Side-chain substitutions in a minibinder against a Butyrivibrio Fur-family regulator

The starting design is a helical minibinder of 74 residues, modeled against a Fur-family transcriptional regulator from Butyrivibrio.

Target sequence: MIMSARNYKTVSHSKIIEYLEANRDRMVKVQDIDNYLKDTGIEVNNSTIYRYLNKLSNDGVIMKYVANKGEMSSFQYVGDSGHNCREHLHLRCVRCEKIIHLECGFMKEIENHVMNHHGFSLICESSVLYGICRECRENEKNM

Starting binder: PSARDRFYLGVLLNHAASRVLQGDRRITSRYMARLVEMIGYSRREARRLGRAVYRAAKAGNPERFVQLIEEIVN

Structure prediction before any mutation:
């Protein structure tokens, strides 16, 4: 049976999600997904894969971890529970790239404070906060 | 604004920039400018600084927007 162009695109999207779900315990790169698709007989351009990953990131299905400029992004499935900033927070150091996972109500406290004192509603989805860890900050001061 | 208020607003600005990296089109430079204004900047400076943070996030440059936010909240 010959699949239409629309069905082929839908199948590749389904395979991308399947791979992300199967590997939800780690970050994956576009090349890993490309290799998986090729192993199942599907060939799509990396730009097509990236476009869909960006859509999934915007929809909150996956989390995108952006490396320093010029480096490839990594992605991780966050799934049906759909993270919001109120329950889970990831911190990423822009120098050494370590990731710290926090399970706390910190963002909920901030959201409440800002609404109560400024009348401002947050647009809040699962997120990563970027910063510089203590170790890297100390290395900078040793100059 | 109090030191606590500035810290909270700085965290929110960082979060907004991170959402732009994720592709969230609801986060605009105007949204960021409002956060900067609440930190204590004039409307004109808040628009300038909010745009700078927004552009760093759109360019995929978290090191840059971390640096900018630190300077804004300082």
């Amino acid at each position: 049976m010959i699949m239409s162009a629309r069905n082929y695109k839908t199948v590749s999207h389904s395979k991308i999600i399947e791979y992300l779900e199967a590997n939800r315990d780690r970050m994956v790169k576009v090349q890993d997904i490309d290799n998986y698709l090729k192993d199942t007989g599907i060939e799509v351009n990396n730009s097509t894969i990236y476009r869909y990953l960006n859509k999934l990131s915007n929809d909150g299905v996956i989390m995108k971890y952006v490396a320093n400029k010029g480096e490839m992004s990594s992605f991780q499935y966050v799934g049906d529970s759909g993270h919001n900033c109120r329950e889970h927070l990831h911190l990423r150091c822009v120098r050494c790239e370590k990731i710290i996972h926090l399970e706390c109500g910190f963002m909920k406290e901030i959201e409440n404070h800002v609404m109560n004192h400024h009348g401002f509603s947050l647009i809040c989805e699962s997120s990563v906060l970027y910063g510089i860890c203590r170790e890297c900050r100390e290395n900078e001061k040793n100059m | 604004p109090s030191a606590r208020d500035r810290f909270y607003l700085g965290v929110l600005l960082n979060h907004a920039a991170s959402r732009v990296l994720q592709g969230d089109r609801r986060i605009t430079s105007r949204y960021m400018a409002r956060l900067v204004e609440m930190i204590g900047y004039s409307r004109r400076e808040a628009r300038r600084l909010g745009r700078a943070v927004y552009r760093a996030a759109k360019a995929g440059n978290p090191e840059r927007f971390v640096q900018l936010i630190e300077e804004i909240v300082n």

Binder helix 1 lies across the target helix bearing Phe106, Ile110 and His113 and against the strand around Tyr130. Helix 2 and the preceding loop cover target Phe120, Ile123 and Glu125, while helix 4 meets target Val94 and Tyr130. All structures are computed, and the effects on binding are estimates that no experiment has tested. Each variant is compared with its parent, the best design up to that point.

1. Val66→Ile enlarges a binder residue in helix 4 that rests on target Tyr130 and Gly131. The substitution is predicted to strengthen binding and is carried forward. Isoleucine also reaches target Val94 and Ile132, suggesting that its extra carbon fills spare hydrophobic space.

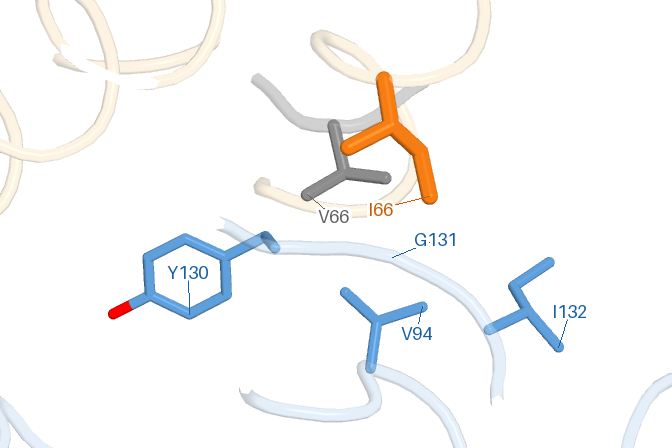
Val66→Ile beside target Val94, Tyr130, Gly131 and Ile132, with the old side chain gray, the new one orange and target residues blue. Here and below, any dashes link polar atoms that lie close in one sampled model; a bond that most other predictions lack is treated as absent in the text.

2. Arg4→Met and Phe7→Met alter helix 1, where the arginine grazes target His113 and the phenylalanine meets target Phe106. The pair is predicted to be tolerated, without gain, and the parent stays. Neither methionine makes a lasting contact, so both original contacts appear dispensable.

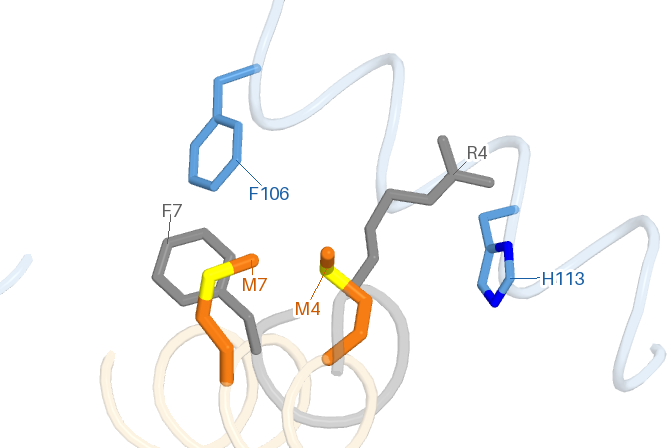
Arg4→Met and Phe7→Met with target Phe106 and His113.

3. His15→Ile replaces a helix 1 residue that touches target Met107 and hydrogen-bonds to the Ser126 backbone; Arg34→Phe replaces a helix 2 residue lying on target Phe120. This variant comes out behind in the prediction. Phe34 keeps its partner, and Ile15 meets target Leu89, Met107 and Ser127. The cost may lie in the missing hydrogen bond, or in the binder loop's loss of contact with target Ile123.

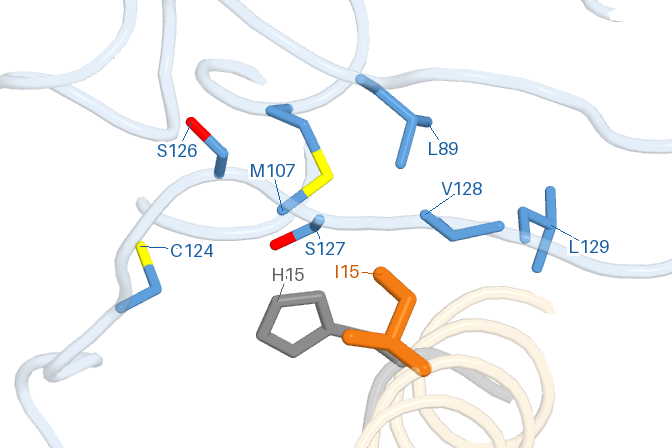
His15→Ile among target Leu89, Met107, Ser126 and Ser127.

4. Gln22→Arg puts a charge on a helix 1 residue hydrogen-bonded to target Ser126. Binding is predicted to weaken. Arginine nevertheless bonds to that serine and reaches target Val128, while binder Arg19 gains a salt bridge to target Glu125. These contacts do not explain the result.

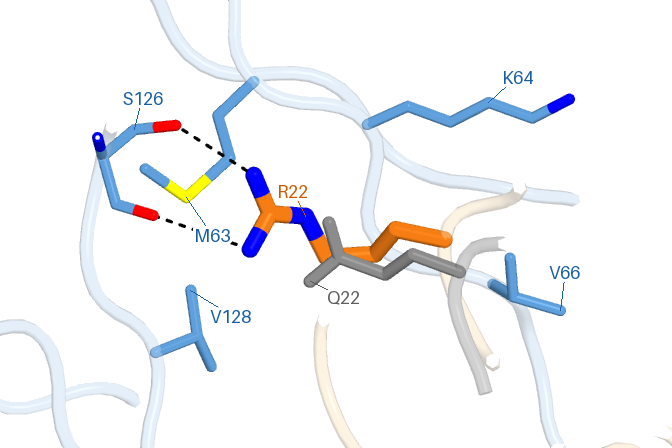
Gln22→Arg near target Met63, Ser126 and Val128.

5. Arg26→Leu changes a loop residue that leans on target Ile123 and forms a salt bridge with Glu125. The substitution is predicted to be damaging. Leucine holds neither partner, and new salt bridges from binder Arg4 and Arg19 apparently cannot compensate. Arginine probably suits this site by combining a long aliphatic stem with a positive tip.

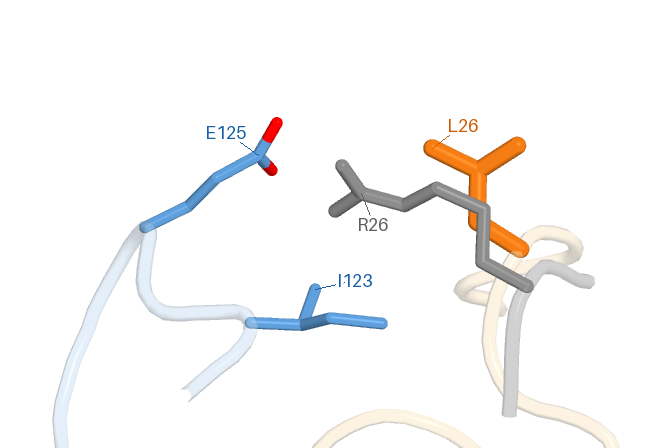
Arg26→Leu with target Ile123 and Glu125.

6. Arg4→Lys conserves the charge of a residue that only brushes target His113. Predicted binding is essentially unchanged, and the parent is retained. Lysine finds no stable partner, consistent with a peripheral position.

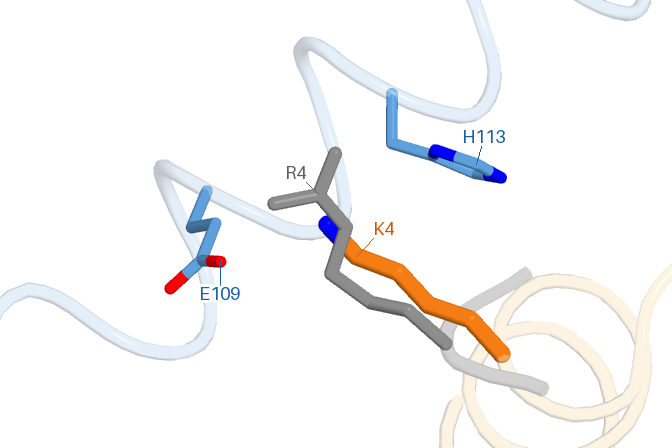
Arg4→Lys near target Glu109 and His113.

7. Val11→Ile and Leu12→Ala redistribute bulk in helix 1. The valine touches target Phe106, Ile110 and Leu129, and the leucine touches target Ile110, Val114 and Leu122. Together they are predicted to be advantageous, and both enter the parent. Ile11 keeps the same partners and Ala12 retains only Leu122, while binder Asp5 and Leu9 settle against target His113 and His118, respectively. The helix may seat better, although neither substitution can be credited alone.

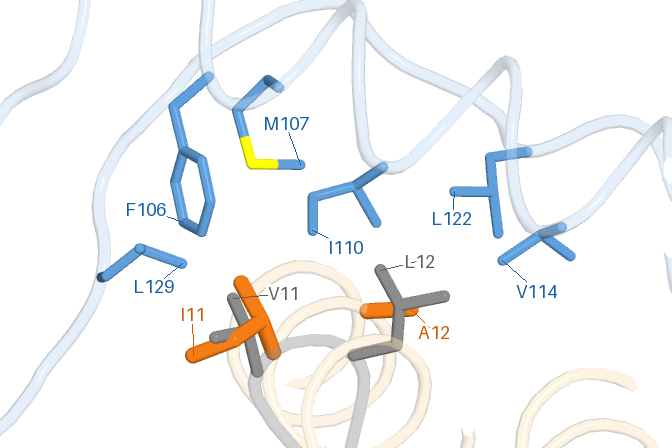
Val11→Ile and Leu12→Ala against target Phe106, Ile110, Val114, Leu122 and Leu129.

8. His15→Gln is combined with Gln22→Arg. In this parent the histidine contacts target Met107, Cys124 and the Ser126 backbone, and Gln22 touches target Met63. The variant comes out ahead in the prediction and becomes the parent. Gln15 hydrogen-bonds to target Ser127 and the Ile123 backbone, while Arg22 engages target Val128 and the Ser126 backbone. A flexible amide plausibly suits this loop's polar groups. Arg22 alone was unfavorable, which points toward Gln15, but that comparison used a different parent.

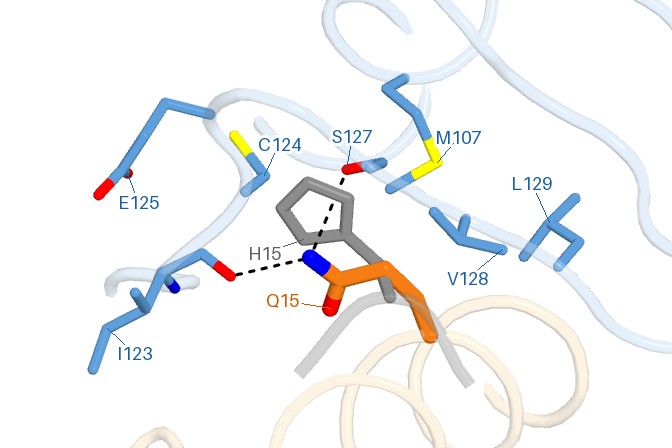
His15→Gln among target Met107, Ile123, Cys124, Ser127 and Leu129.

9. Ala12→Val adds bulk against target Leu122, and Arg19→Tyr replaces a helix 1 residue lying along target Ile123 and Glu125. The pair is predicted to weaken binding. Val12 gains no partner, and although Tyr19 bonds to the target backbone at Glu125 and Ser126, binder Gln15 loses its bond to target Ile123. That disturbance may be responsible, as may the removal of positive charge near Glu125, which binder Asp24 now approaches.

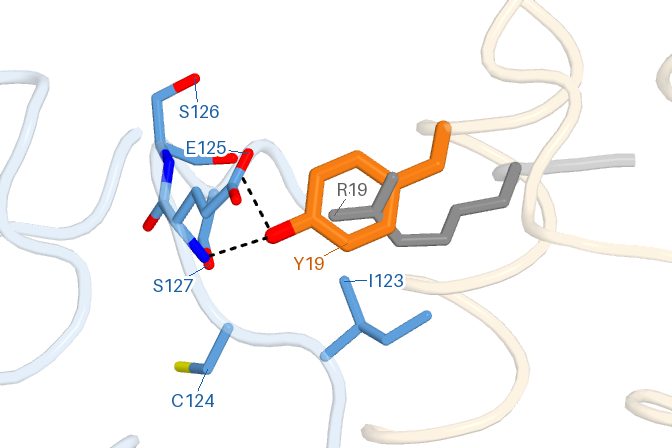
Arg19→Tyr beside the target loop from Ile123 to Ser127.

10. Phe7→His alters the contact with target Phe106, while Tyr31→Phe removes the hydroxyl from a helix 2 residue that touches target Phe120 and bonds to the Ile123 backbone. The variant comes out level in the prediction and is not adopted. His7 has no steady partner, and Phe31 lies against target Phe120 and Leu122, where packing may offset the lost hydrogen bond.

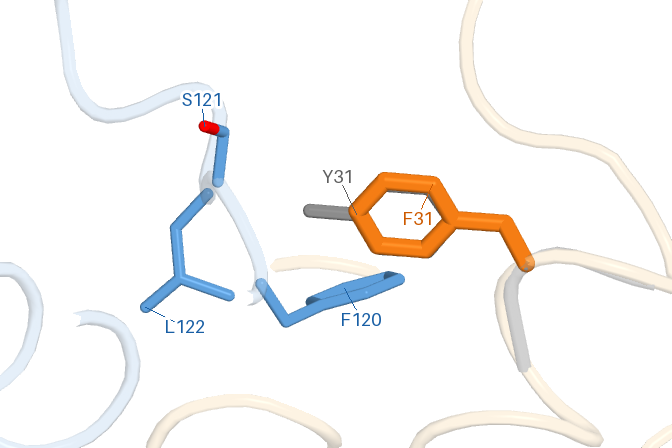
Tyr31→Phe with target Phe120, Ser121 and Leu122, the old binder superimposed on the new pose.

11. Arg22→Tyr replaces the residue contacting target Val128 and the Ser126 backbone. It is predicted to be tolerated, and the parent keeps arginine. Tyrosine touches target Met27, Val128 and Tyr130 and hydrogen-bonds to Arg92 and Tyr130, apparently an even exchange of interactions.

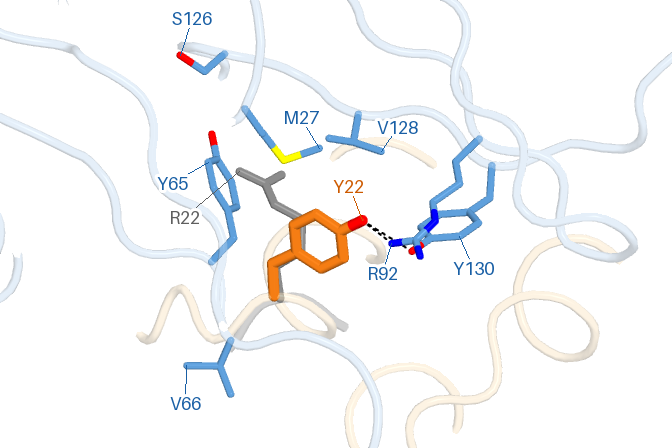
Arg22→Tyr among target Met27, Arg92, Ser126, Val128 and Tyr130.

12. Asp5→Glu lengthens the helix 1 residue bonded to target His113 and His118, and Ile66→Val shortens the one resting on target Val94, Tyr130 and Gly131. The prediction places this variant behind. Glu5 preserves the hydrogen bonds, but packing against His118 and Val94 is lost. The first variant implicates the return to valine, though glutamate may contribute.

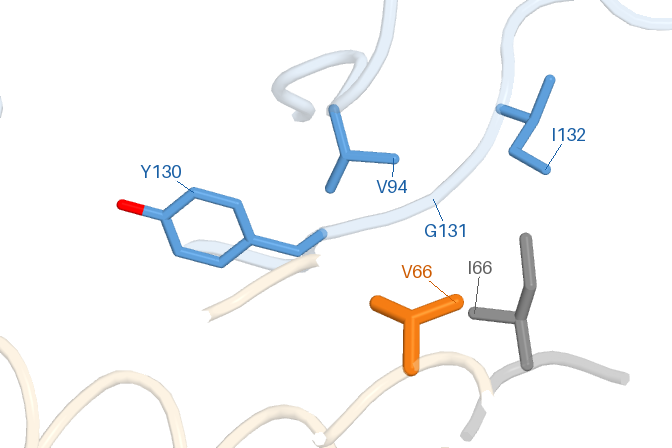
Ile66→Val beside target Val94, Tyr130, Gly131 and Ile132.

13. Leu21→Met in helix 1 and Arg34→Gln in helix 2 change residues lying on target Tyr130 and Phe120, respectively. Predicted binding is about the same, so the parent stands. Both contacts persist, suggesting that these rings accept various side chains with an aliphatic portion.

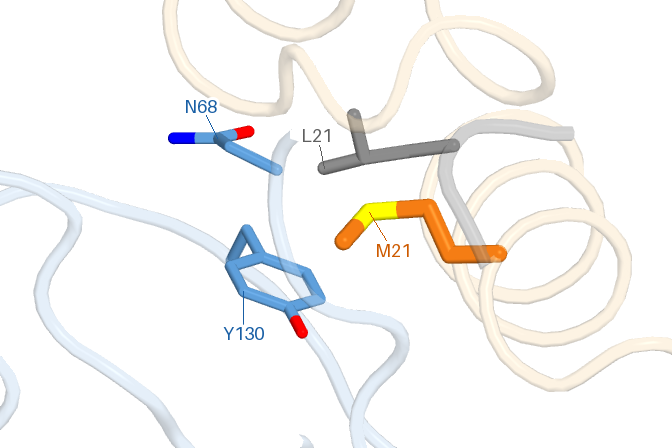
Leu21→Met with target Asn68 and Tyr130.

14. Ile11→Thr introduces a hydroxyl amid target Phe106, Ile110 and Leu129, alongside Arg34→Gln over target Phe120. The pair is predicted to be tolerated but is not carried forward. Both residues keep their partners, threonine perhaps because it shares the β-branched shape of valine and isoleucine.

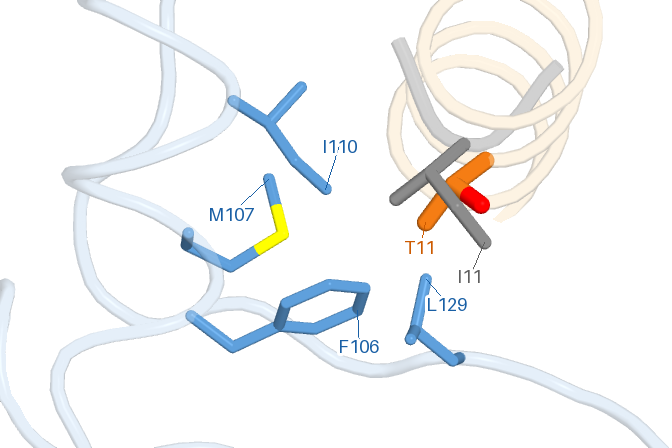
Ile11→Thr against target Phe106, Met107, Ile110 and Leu129.

15. Asp5→Leu removes the carboxylate bonded to target His113 and His118, and Gln15→Lys replaces the amide bonded to target Ile123 and Ser127. The combination is predicted to be severely damaging. No reliable binding pose emerges, so new contacts cannot be assigned. Losing the histidine bonds or burying a charge near target Met107 and Leu129 could each contribute.

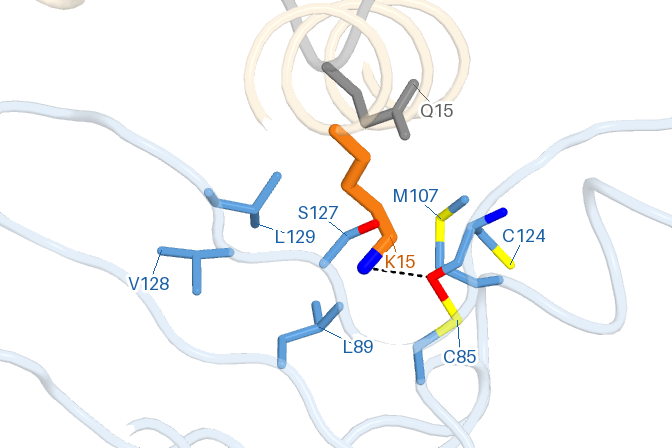
Gln15→Lys with target Met107, Cys124, Ser127 and Leu129.

16. Arg26→Glu reverses the charge of the loop residue touching target Ile123 and Glu125, while Leu35→Met alters a helix 2 contact with target Phe120. Weaker binding is predicted. The contacts with Ile123 and Phe120 survive, but the salt bridge disappears, as does the bond from binder Gln15 to target Ser127. Together with Arg26→Leu, this suggests that the positive charge matters, although the effect of Met35 is not isolated.

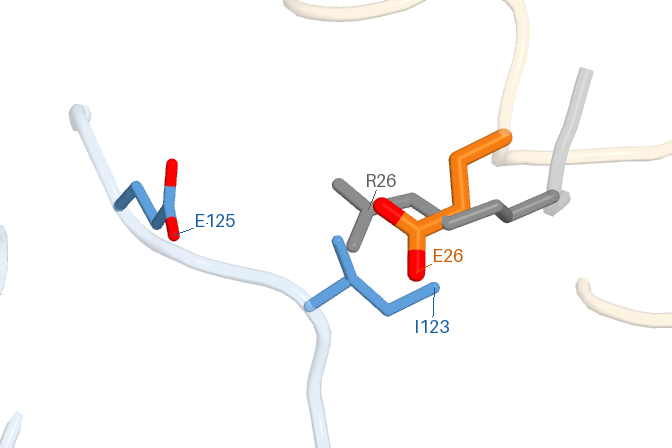
Arg26→Glu with target Ile123 and Glu125.

The best design overall is variant 8, which carries Val11→Ile, Leu12→Ala, His15→Gln, Gln22→Arg and Val66→Ile. It comes out far ahead of the starting design in the prediction, with a confidently modeled interface.

Final binder: PSARDRFYLGIALNQAASRVLRGDRRITSRYMARLVEMIGYSRREARRLGRAVYRAAKAGNPERFIQLIEEIVN

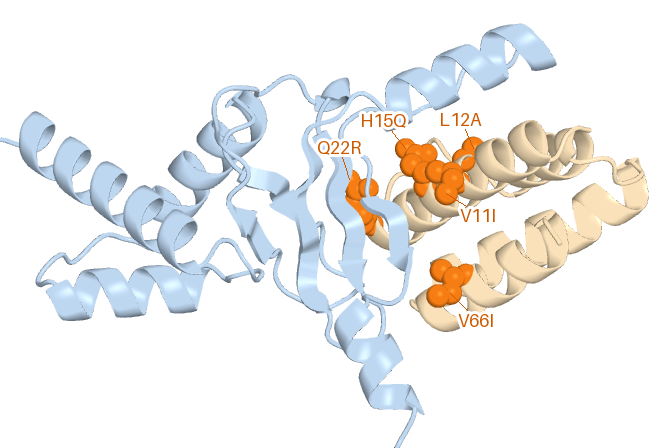
The final complex, with the target pale blue, the binder pale orange and side chains that differ from the start as orange spheres.

Against this target, the predictions favor hydrophobic packing joined to well-placed polar groups. On the binder, they favor isoleucine at 66 to span target Val94 and Tyr130, arginine at 26 opposite target Glu125, and a neutral hydrogen-bonding glutamine at 15, accompanied by arginine or tyrosine at 22. A β-branched residue at 11 paired with alanine at 12 suits the target's hydrophobic patch around Ile110 and Leu122. Binder Asp5 and Arg19 are worth retaining, though that evidence comes from paired substitutions, while positions 4, 7, 21, 31 and 34 allow some latitude. The predictions disfavor removing the positive charge at 26 or shortening 66 to valine and, less certainly, placing isoleucine or lysine at 15 or leucine at 5.